The binder covers a surface made largely of loops on its target, a murein L,D-transpeptidase catalytic domain family protein from Flavobacterium. Nonpolar side chains on this surface lie among charged residues and backbone groups available for hydrogen bonding. The binder is a helical miniprotein of 63 residues. All structures and outcomes described here are computed, and none comes from an experiment.

Target sequence: MKKKLTILLLCSFHFIVAQGNQEIIKKAYEIQTKWGFKATNKNIVTLIDFSKSIEEARLYVIDLKNSKILLTSNVDHGSGSGTGLTPTLFSNTEGSNATSLGCYVTLQTYKGTWGYSLRLNGLEDNKNSNALKRNIVVHSSKRMYNKFSLGCFSVPDKNANMLIDLIKNGSLVYAYQ

Starting binder sequence: QLTNEESADLLEEIFEKVLNKKADKKEQKIIKKQLKKLMKSDDEDIRNFAKQLLGLFKRQFGQ

This is the structural model for those sequences.
Amino acid sequence: MKKKLTILLLCSFHFIVAQGNQEIIKKAYEIQTKWGFKATNKNIVTLIDFSKSIEEARLYVIDLKNSKILLTSNVDHGSGSGTGLTPTLFSNTEGSNATSLGCYVTLQTYKGTWGYSLRLNGLEDNKNSNALKRNIVVHSSKRMYNKFSLGCFSVPDKNANMLIDLIKNGSLVYAYQ
Amino acid sequence: QLTNEESADLLEEIFEKVLNKKADKKEQKIIKKQLKKLMKSDDEDIRNFAKQLLGLFKRQFGQ
């Protein structure tokens, strides 16, 4: 009796996870359909789901060629978007310290004072077009051991190098809630 | 004349204090002056972080 119930619960858990992953991958294909003409690397899409808590994985790198998730990570949101578990305000404004929603395309990497970093260009005029002016980049949280950023996409150090190397040089990043 | 590494260390310390509202009036005066100086750094990352952190400072302390 207990062994059969345990097996049923494990099977139900795997089914729920597989459906969640398929919805994430489906969304990545939708973003590629809408924005792919802006990307030189059309095989990779990154999704950042800000409806989820800062305490859970909410960044996903999707391989569209093989229809699979390559990387899942936590990611900070800007302190100007709120200091709760989920952001409640988004802004394109310089000085807001807020996260900007919308589609980005990745540019070149650089090694700066905060370490290995990836530049982003915002593709949406009223959502994130100030990303370059605001110096919105992807980088590790290692040096800035804080739960929130000043607007950048800061990720755990264990994921930062792999993330940047997977998505650099012309892939789409889509931040949504 | 701080090096870029020393400036980054200072910015990290300031960020924790400002984010958590852990600075008294004397510290706030010092922090504001330090941030304004760091906004003139030759290093792009130091300048940009200092500028954004001054914005957070003003929101947290009403200055």

Helix 1 of the binder runs past target residues W114, R143, M144, N146 and L150. Helix 3 and the loop before it reach from the target's Y110 and T113, across W114 and L150, to the target loop spanning E94 to N97. Each variant is made from and compared with the best design so far, called the reference, which at first is the starting design.

The replacement R59Y, in helix 3, ranks far worse than the reference. The binder's arginine lies against target N97 and forms hydrogen bonds to it and to the backbone of target G95 and S96. Tyrosine probably cannot reproduce this arrangement, which suits a flexible side chain rich in hydrogen bond donors. The variant cannot be placed reliably on the target, so its own contacts are unknown.

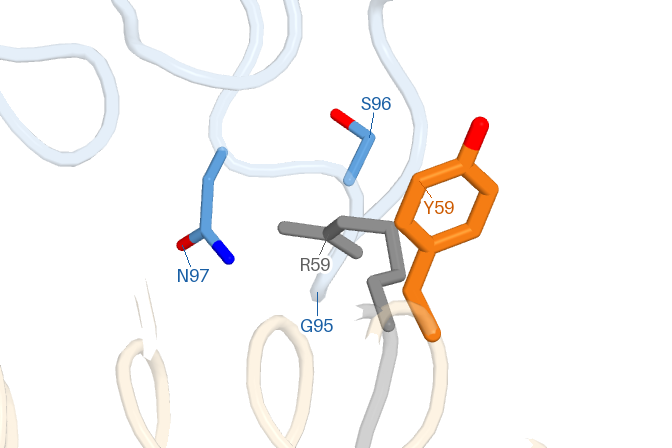
R59Y is shown beside target G95, S96 and N97, with the old side chain in gray, the new one in orange and the target residues in blue. These views use one predicted model apiece and draw its polar contacts as dashes; the text goes by what most predictions agree on, which may be fewer bonds.

In helix 1, F15L is expected to reduce affinity. The phenylalanine rests against target M144, N146 and L150, whereas leucine only grazes L150, and binder E12 also loses its contact with target M144. Leucine keeps the position nonpolar but appears too small to span the patch that the ring covers.

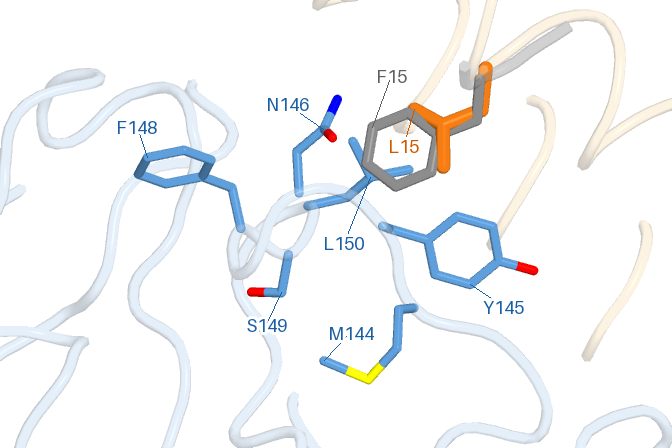
F15L is shown with target M144, Y145, N146, F148, S149 and L150.

D45V, early in helix 3, gives a much poorer predicted binder. The aspartate sits among target Y110, T113 and W114, hydrogen bonding to Y110 and to the backbone of T113. No dependable model of the complex emerges with valine. Its side chain cannot accept hydrogen bonds, so the likely cost is the loss of a polar anchor.

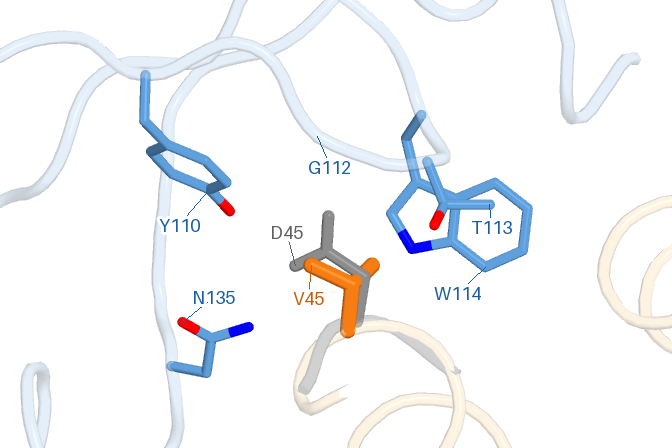
D45V is overlaid on the reference pose, with target Y110, G112, T113, W114 and N135.

Q52K, in the middle of helix 3, is predicted to improve binding. Both residues touch target L150 and make a backbone hydrogen bond to target N97. Lysine gives up the glutamine's side chain bond to N97, but it bonds to the backbone of target R134 and N135 and lies along N135. Its longer reach and charged amino group suit backbone carbonyl oxygens, which may explain the gain.

Other contacts shift as well. Binder E12 gains a hydrogen bond to target W114, and binder I46 now touches that ring, while binder L11, L56 and R59 lose packing against target W114, L150 and N97, respectively. The Q52K variant becomes the reference.

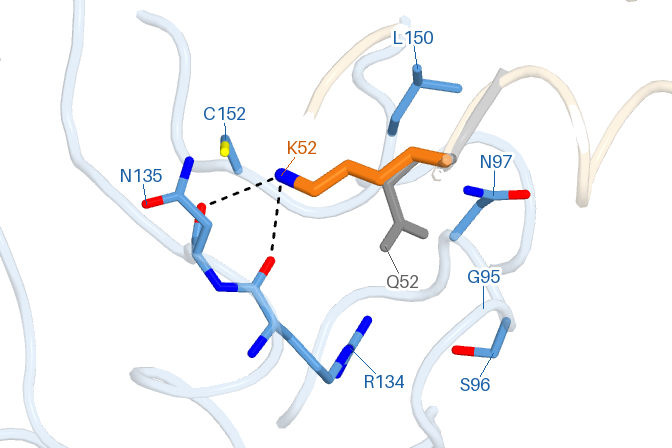
Q52K is shown with target residues including N97, R134, N135 and L150.

With E12F in helix 1, the design ranks far worse. The glutamate lies against target R143 and M144 and hydrogen bonds to target W114. Phenylalanine touches all of these residues but cannot accept a comparable bond from the tryptophan NH, and binder I46 loses contact with W114. New contacts from binder D45 to target T113 and from binder N48 to target N135 apparently do not compensate.

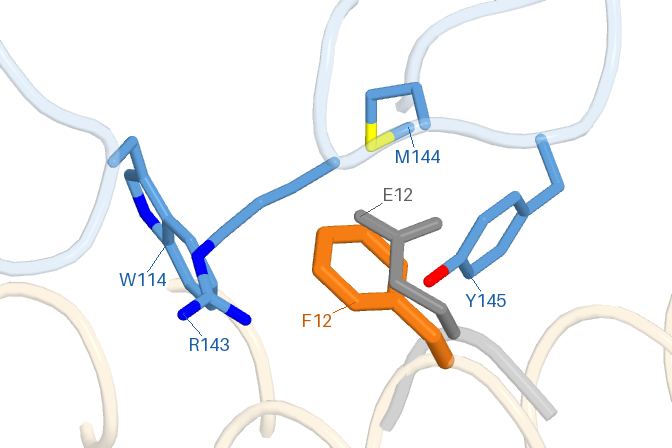
E12F is shown with target W114, R143, M144 and Y145.

R59L is predicted to impair binding severely. In the reference, the arginine rests on target S96 and retains its hydrogen bonds to N97 and the G95 and S96 backbone. Leucine makes no lasting contact with the target, and the backbone hydrogen bond between binder L56 and target N97 disappears too. Together with R59Y, this suggests that the target loop needs the reach and donor groups of arginine, which neither aromatic nor aliphatic bulk supplies.

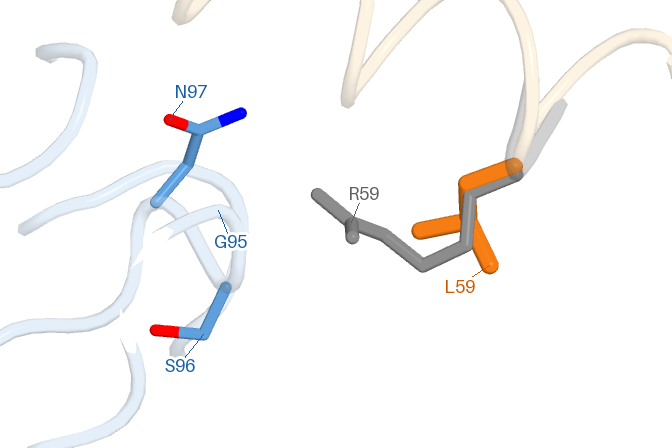
R59L is shown beside target G95, S96 and N97.

L56Q, one turn earlier in helix 3, is a poorer predicted binder than the reference. The leucine's backbone hydrogen bond to target N97 gives way to a bond from glutamine to target S79, and binder R59 loses its own bond to N97. The new hydrogen bond seems to be worth less than the network it disturbs.

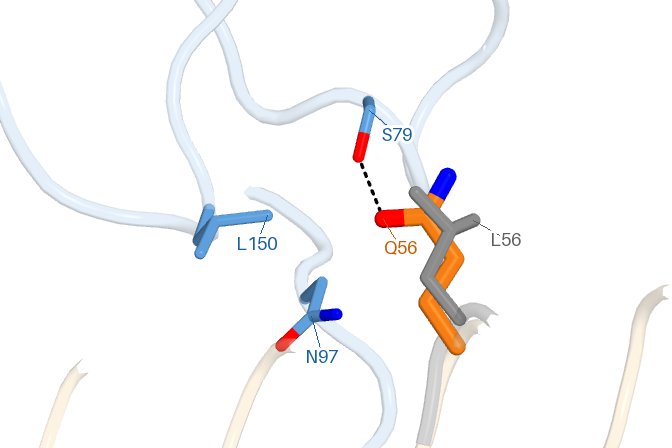
L56Q is shown with target S79, N97 and L150.

The helix 3 replacement K51R leaves predicted binding about the same. Lysine and arginine each form a salt bridge with target E94, so positive charge probably matters more here than the shape of the group carrying it. The reference keeps its lysine.

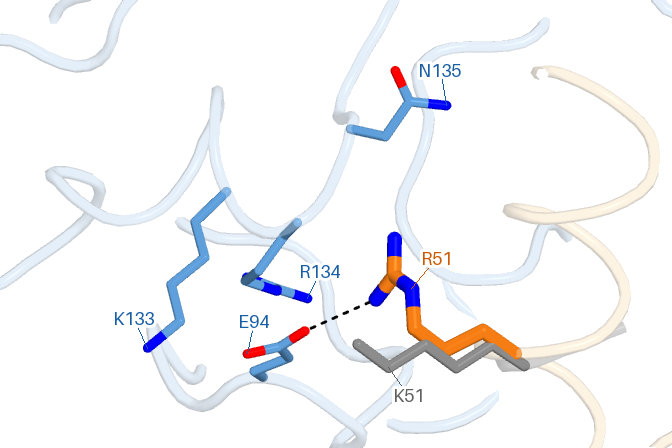
K51R is shown with target E94, K133, R134 and N135.

D45F is expected to reduce affinity greatly. The reference aspartate fits against target Y110, G112 and W114 while hydrogen bonding to Y110 and the T113 backbone. With phenylalanine, as with valine, the binder's position on the target is uncertain. Since a small and a large nonpolar residue both fare badly, the missing carboxylate is a more plausible cause than size alone.

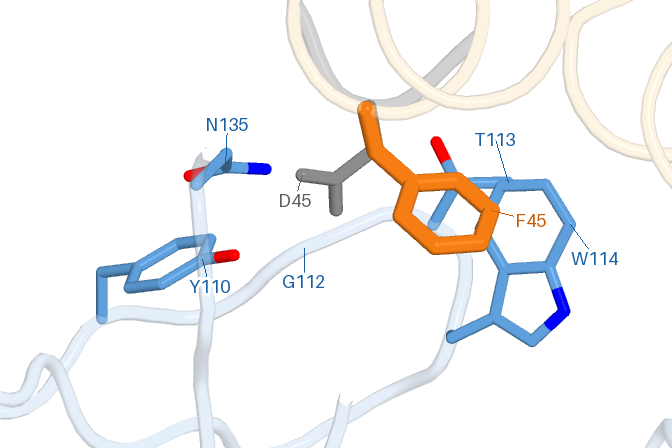
D45F is overlaid on the reference pose, with target Y110, G112, T113, W114 and N135.

G55H, in helix 3, ranks better than the reference. Glycine, having no side chain, only brushes target G95 and N97. Histidine settles against G95, although binder R59 loses its packing against target S96. A flat ring can lie close to the exposed backbone of a glycine, and replacing the binder's own glycine may also steady the helix. This variant becomes the reference, carrying Q52K+G55H.

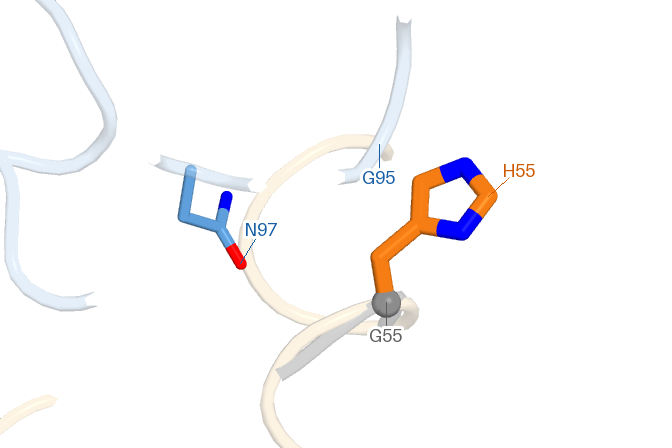
G55H is shown beside target G95 and N97.

Nearby in the same helix, L53M gives a far poorer predicted binder. Leucine scarcely reaches target L150, whereas methionine makes firm contact, and binder F49 gains contact with target M144. In helix 1, however, binder E12 loses its hydrogen bond to target W114, and binder F15 loses contact with target F148 and S149. The longer side chain may change how the helices sit on the target, improving the local fit at the expense of helix 1.

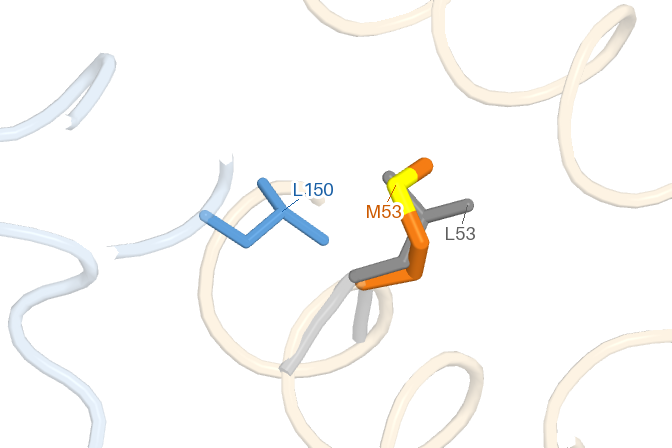
L53M is shown beside target L150.

F49Y, also in helix 3, is expected to enhance affinity. Either ring lies against target W114 and L150, and the added hydroxyl shows no hydrogen bond to the target. The gains appear elsewhere: binder E12 bonds to the backbone of target Y145, binder F15 reaches target S79, and binder R59 again rests on target S96. Tyrosine may therefore help by adjusting how the whole binder is seated. The reference now carries Q52K+G55H+F49Y.

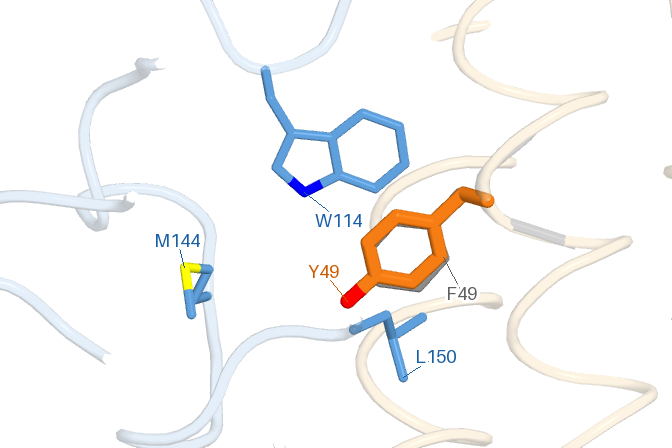
F49Y is shown with target W114, M144 and L150.

The variant E12Q ranks worse than this reference. Glutamine stays against target R143 and M144 but loses the glutamate's hydrogen bonds to target W114 and the Y145 backbone, along with its packing against Y145. Binder L11 gains contact with W114, while binder I46 loses it and binder F15 parts from target S149. As both phenylalanine and the similarly shaped glutamine forfeit the bond to W114, the site appears to call specifically for a carboxylate.

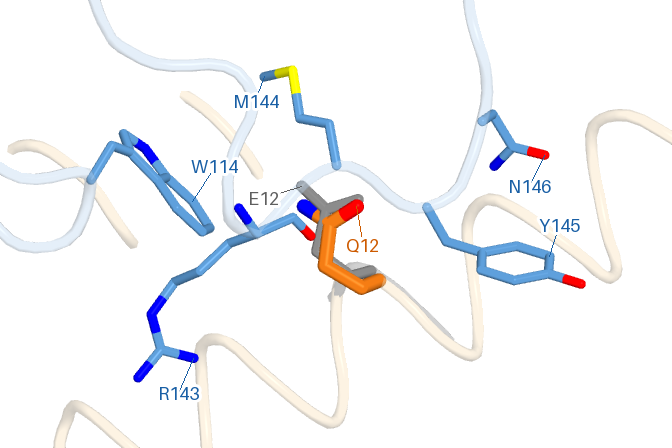
E12Q is shown with target W114, R143, M144, Y145 and N146.

I46L, near the start of helix 3, is predicted to impair binding. Both isomers touch target T113 and W114, so the local contacts do not explain the result. Farther away, binder E5 loses its salt bridge and backbone hydrogen bond to target R143, and binder A8 also parts from R143, while binder L19 gains contact with target F148. The altered branching may shift helix 1 enough to loosen its first turns.

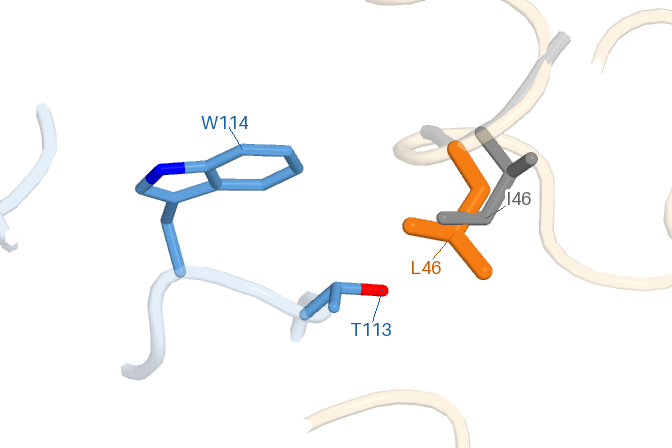
I46L is shown beside target T113 and W114.

In the loop before helix 3, D43Y ranks far worse. The aspartate hydrogen bonds to target T113, but tyrosine finds no consistent partner. Binder N4 picks up a bond to T113, and binder E12 forms a salt bridge with target R143 while losing its bond to target W114. Binder E5 loses its backbone hydrogen bond to R143, and binder A8 its contact there. A short polar residue in this loop probably helps to keep the helices aligned on the target.

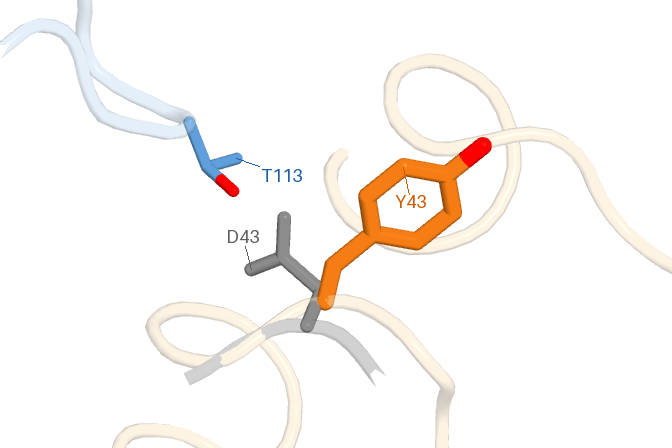
D43Y is shown beside target T113.

The helix 1 replacement L11F is expected to reduce affinity sharply. Leucine only skims target W114, while phenylalanine presses against both W114 and M144, and binder N4 and D45 gain contacts with target T113. Yet the neighboring binder E12 loses its hydrogen bonds to W114 and the target Y145 backbone, and binder E5 loses its backbone bond to target R143. As with L53M, extra nonpolar contact seems to displace more valuable polar interactions.

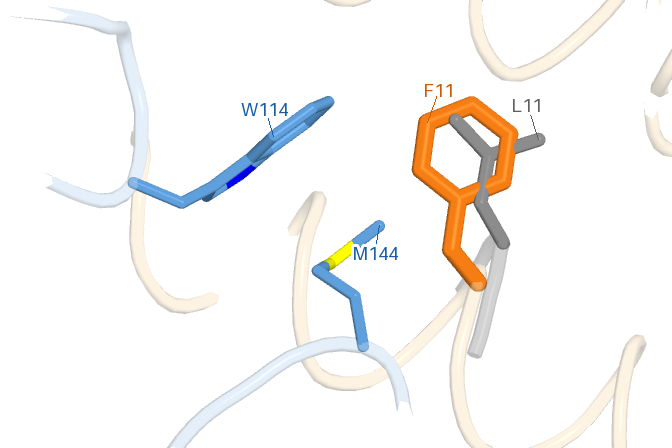
L11F is shown with target W114 and M144.

Y49P makes a much poorer predicted binder. The tyrosine bridges target W114 and L150, whereas proline touches only W114. Binder E12 exchanges its hydrogen bond to W114 for simple packing and a salt bridge with target R143, and binder L11 also meets W114. Binder E5 loses its backbone bond to R143, and binder A8 no longer touches that residue. Besides removing the aromatic ring, proline lacks a backbone NH and probably distorts helix 3.

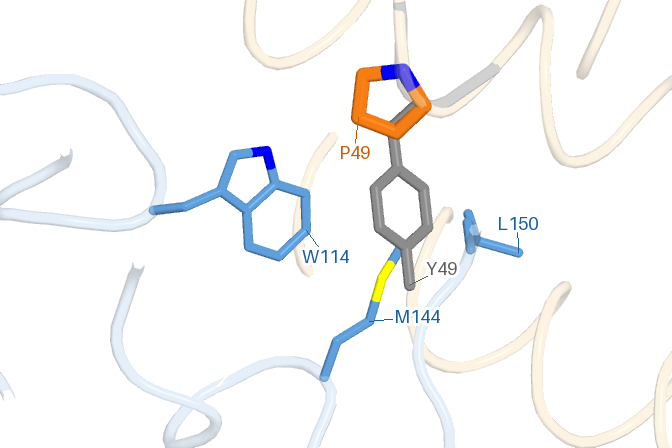
Y49P is shown with target W114, M144 and L150.

N4E, near the start of helix 1, is predicted to impair binding greatly. Asparagine and glutamate both make only marginal contact with target T113, so the site itself offers little explanation. Binder E12 loses its hydrogen bonds to target W114 and Y145 and its packing against Y145, while binder L11 and Y49 gain contact with target W114 and M144, respectively. One possibility is that added negative charge near the binder's acidic D43 and D45 shifts helix 1. The reference is retained.

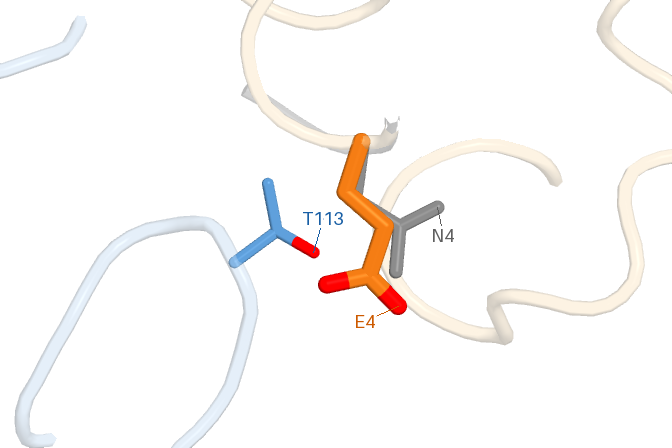
N4E is shown beside target T113.

The best design overall carries F49Y+Q52K+G55H, all in helix 3. It ranks far better than the starting design, and its interface is predicted with confidence.

Final binder sequence: QLTNEESADLLEEIFEKVLNKKADKKEQKIIKKQLKKLMKSDDEDIRNYAKKLLHLFKRQFGQ

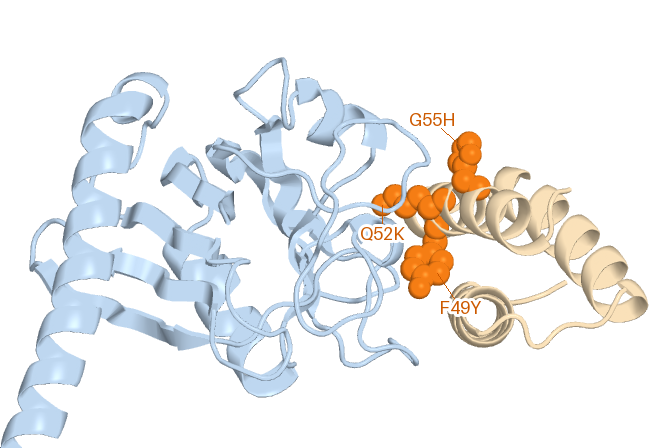
The whole final complex is shown with the target in pale blue, the binder in pale orange and the side chains that differ from the start as orange spheres.

Against this target, the predictions favor aromatic contacts held in place by specific polar anchors. Binder position 15 is best served by a ring broad enough to cover the target loop around N146 and L150, and position 49 by an aromatic residue spanning target W114 and L150, with tyrosine preferred to phenylalanine. The favored acidic anchors are binder E12 for target W114 and the Y145 backbone, binder D45 for target Y110 and the T113 backbone, and binder D43 for target T113. Binder E5 and D9 pair with target R143, and binder E44 with target R119, although no variant tests these positions directly.

Farther along helix 3, the predictions favor long, positively charged donors: lysine at 52 for the backbone of target R134 and N135, and arginine at 59 for the target loop from G95 to N97. Either lysine or arginine at 51 serves target E94, and histidine is preferred to glycine at 55, opposite target G95.

The predictions disfavor nonpolar or aromatic replacements of the polar anchors, proline at 49, glutamine at 12 or 56, leucine at 15 or 46, and glutamate at 4. They also disfavor phenylalanine at 11 and methionine at 53, despite the contact these add. Many of the poorer predicted binders lose the hydrogen bond from binder E12 to target W114, so a new contact is most promising when it leaves that bond intact.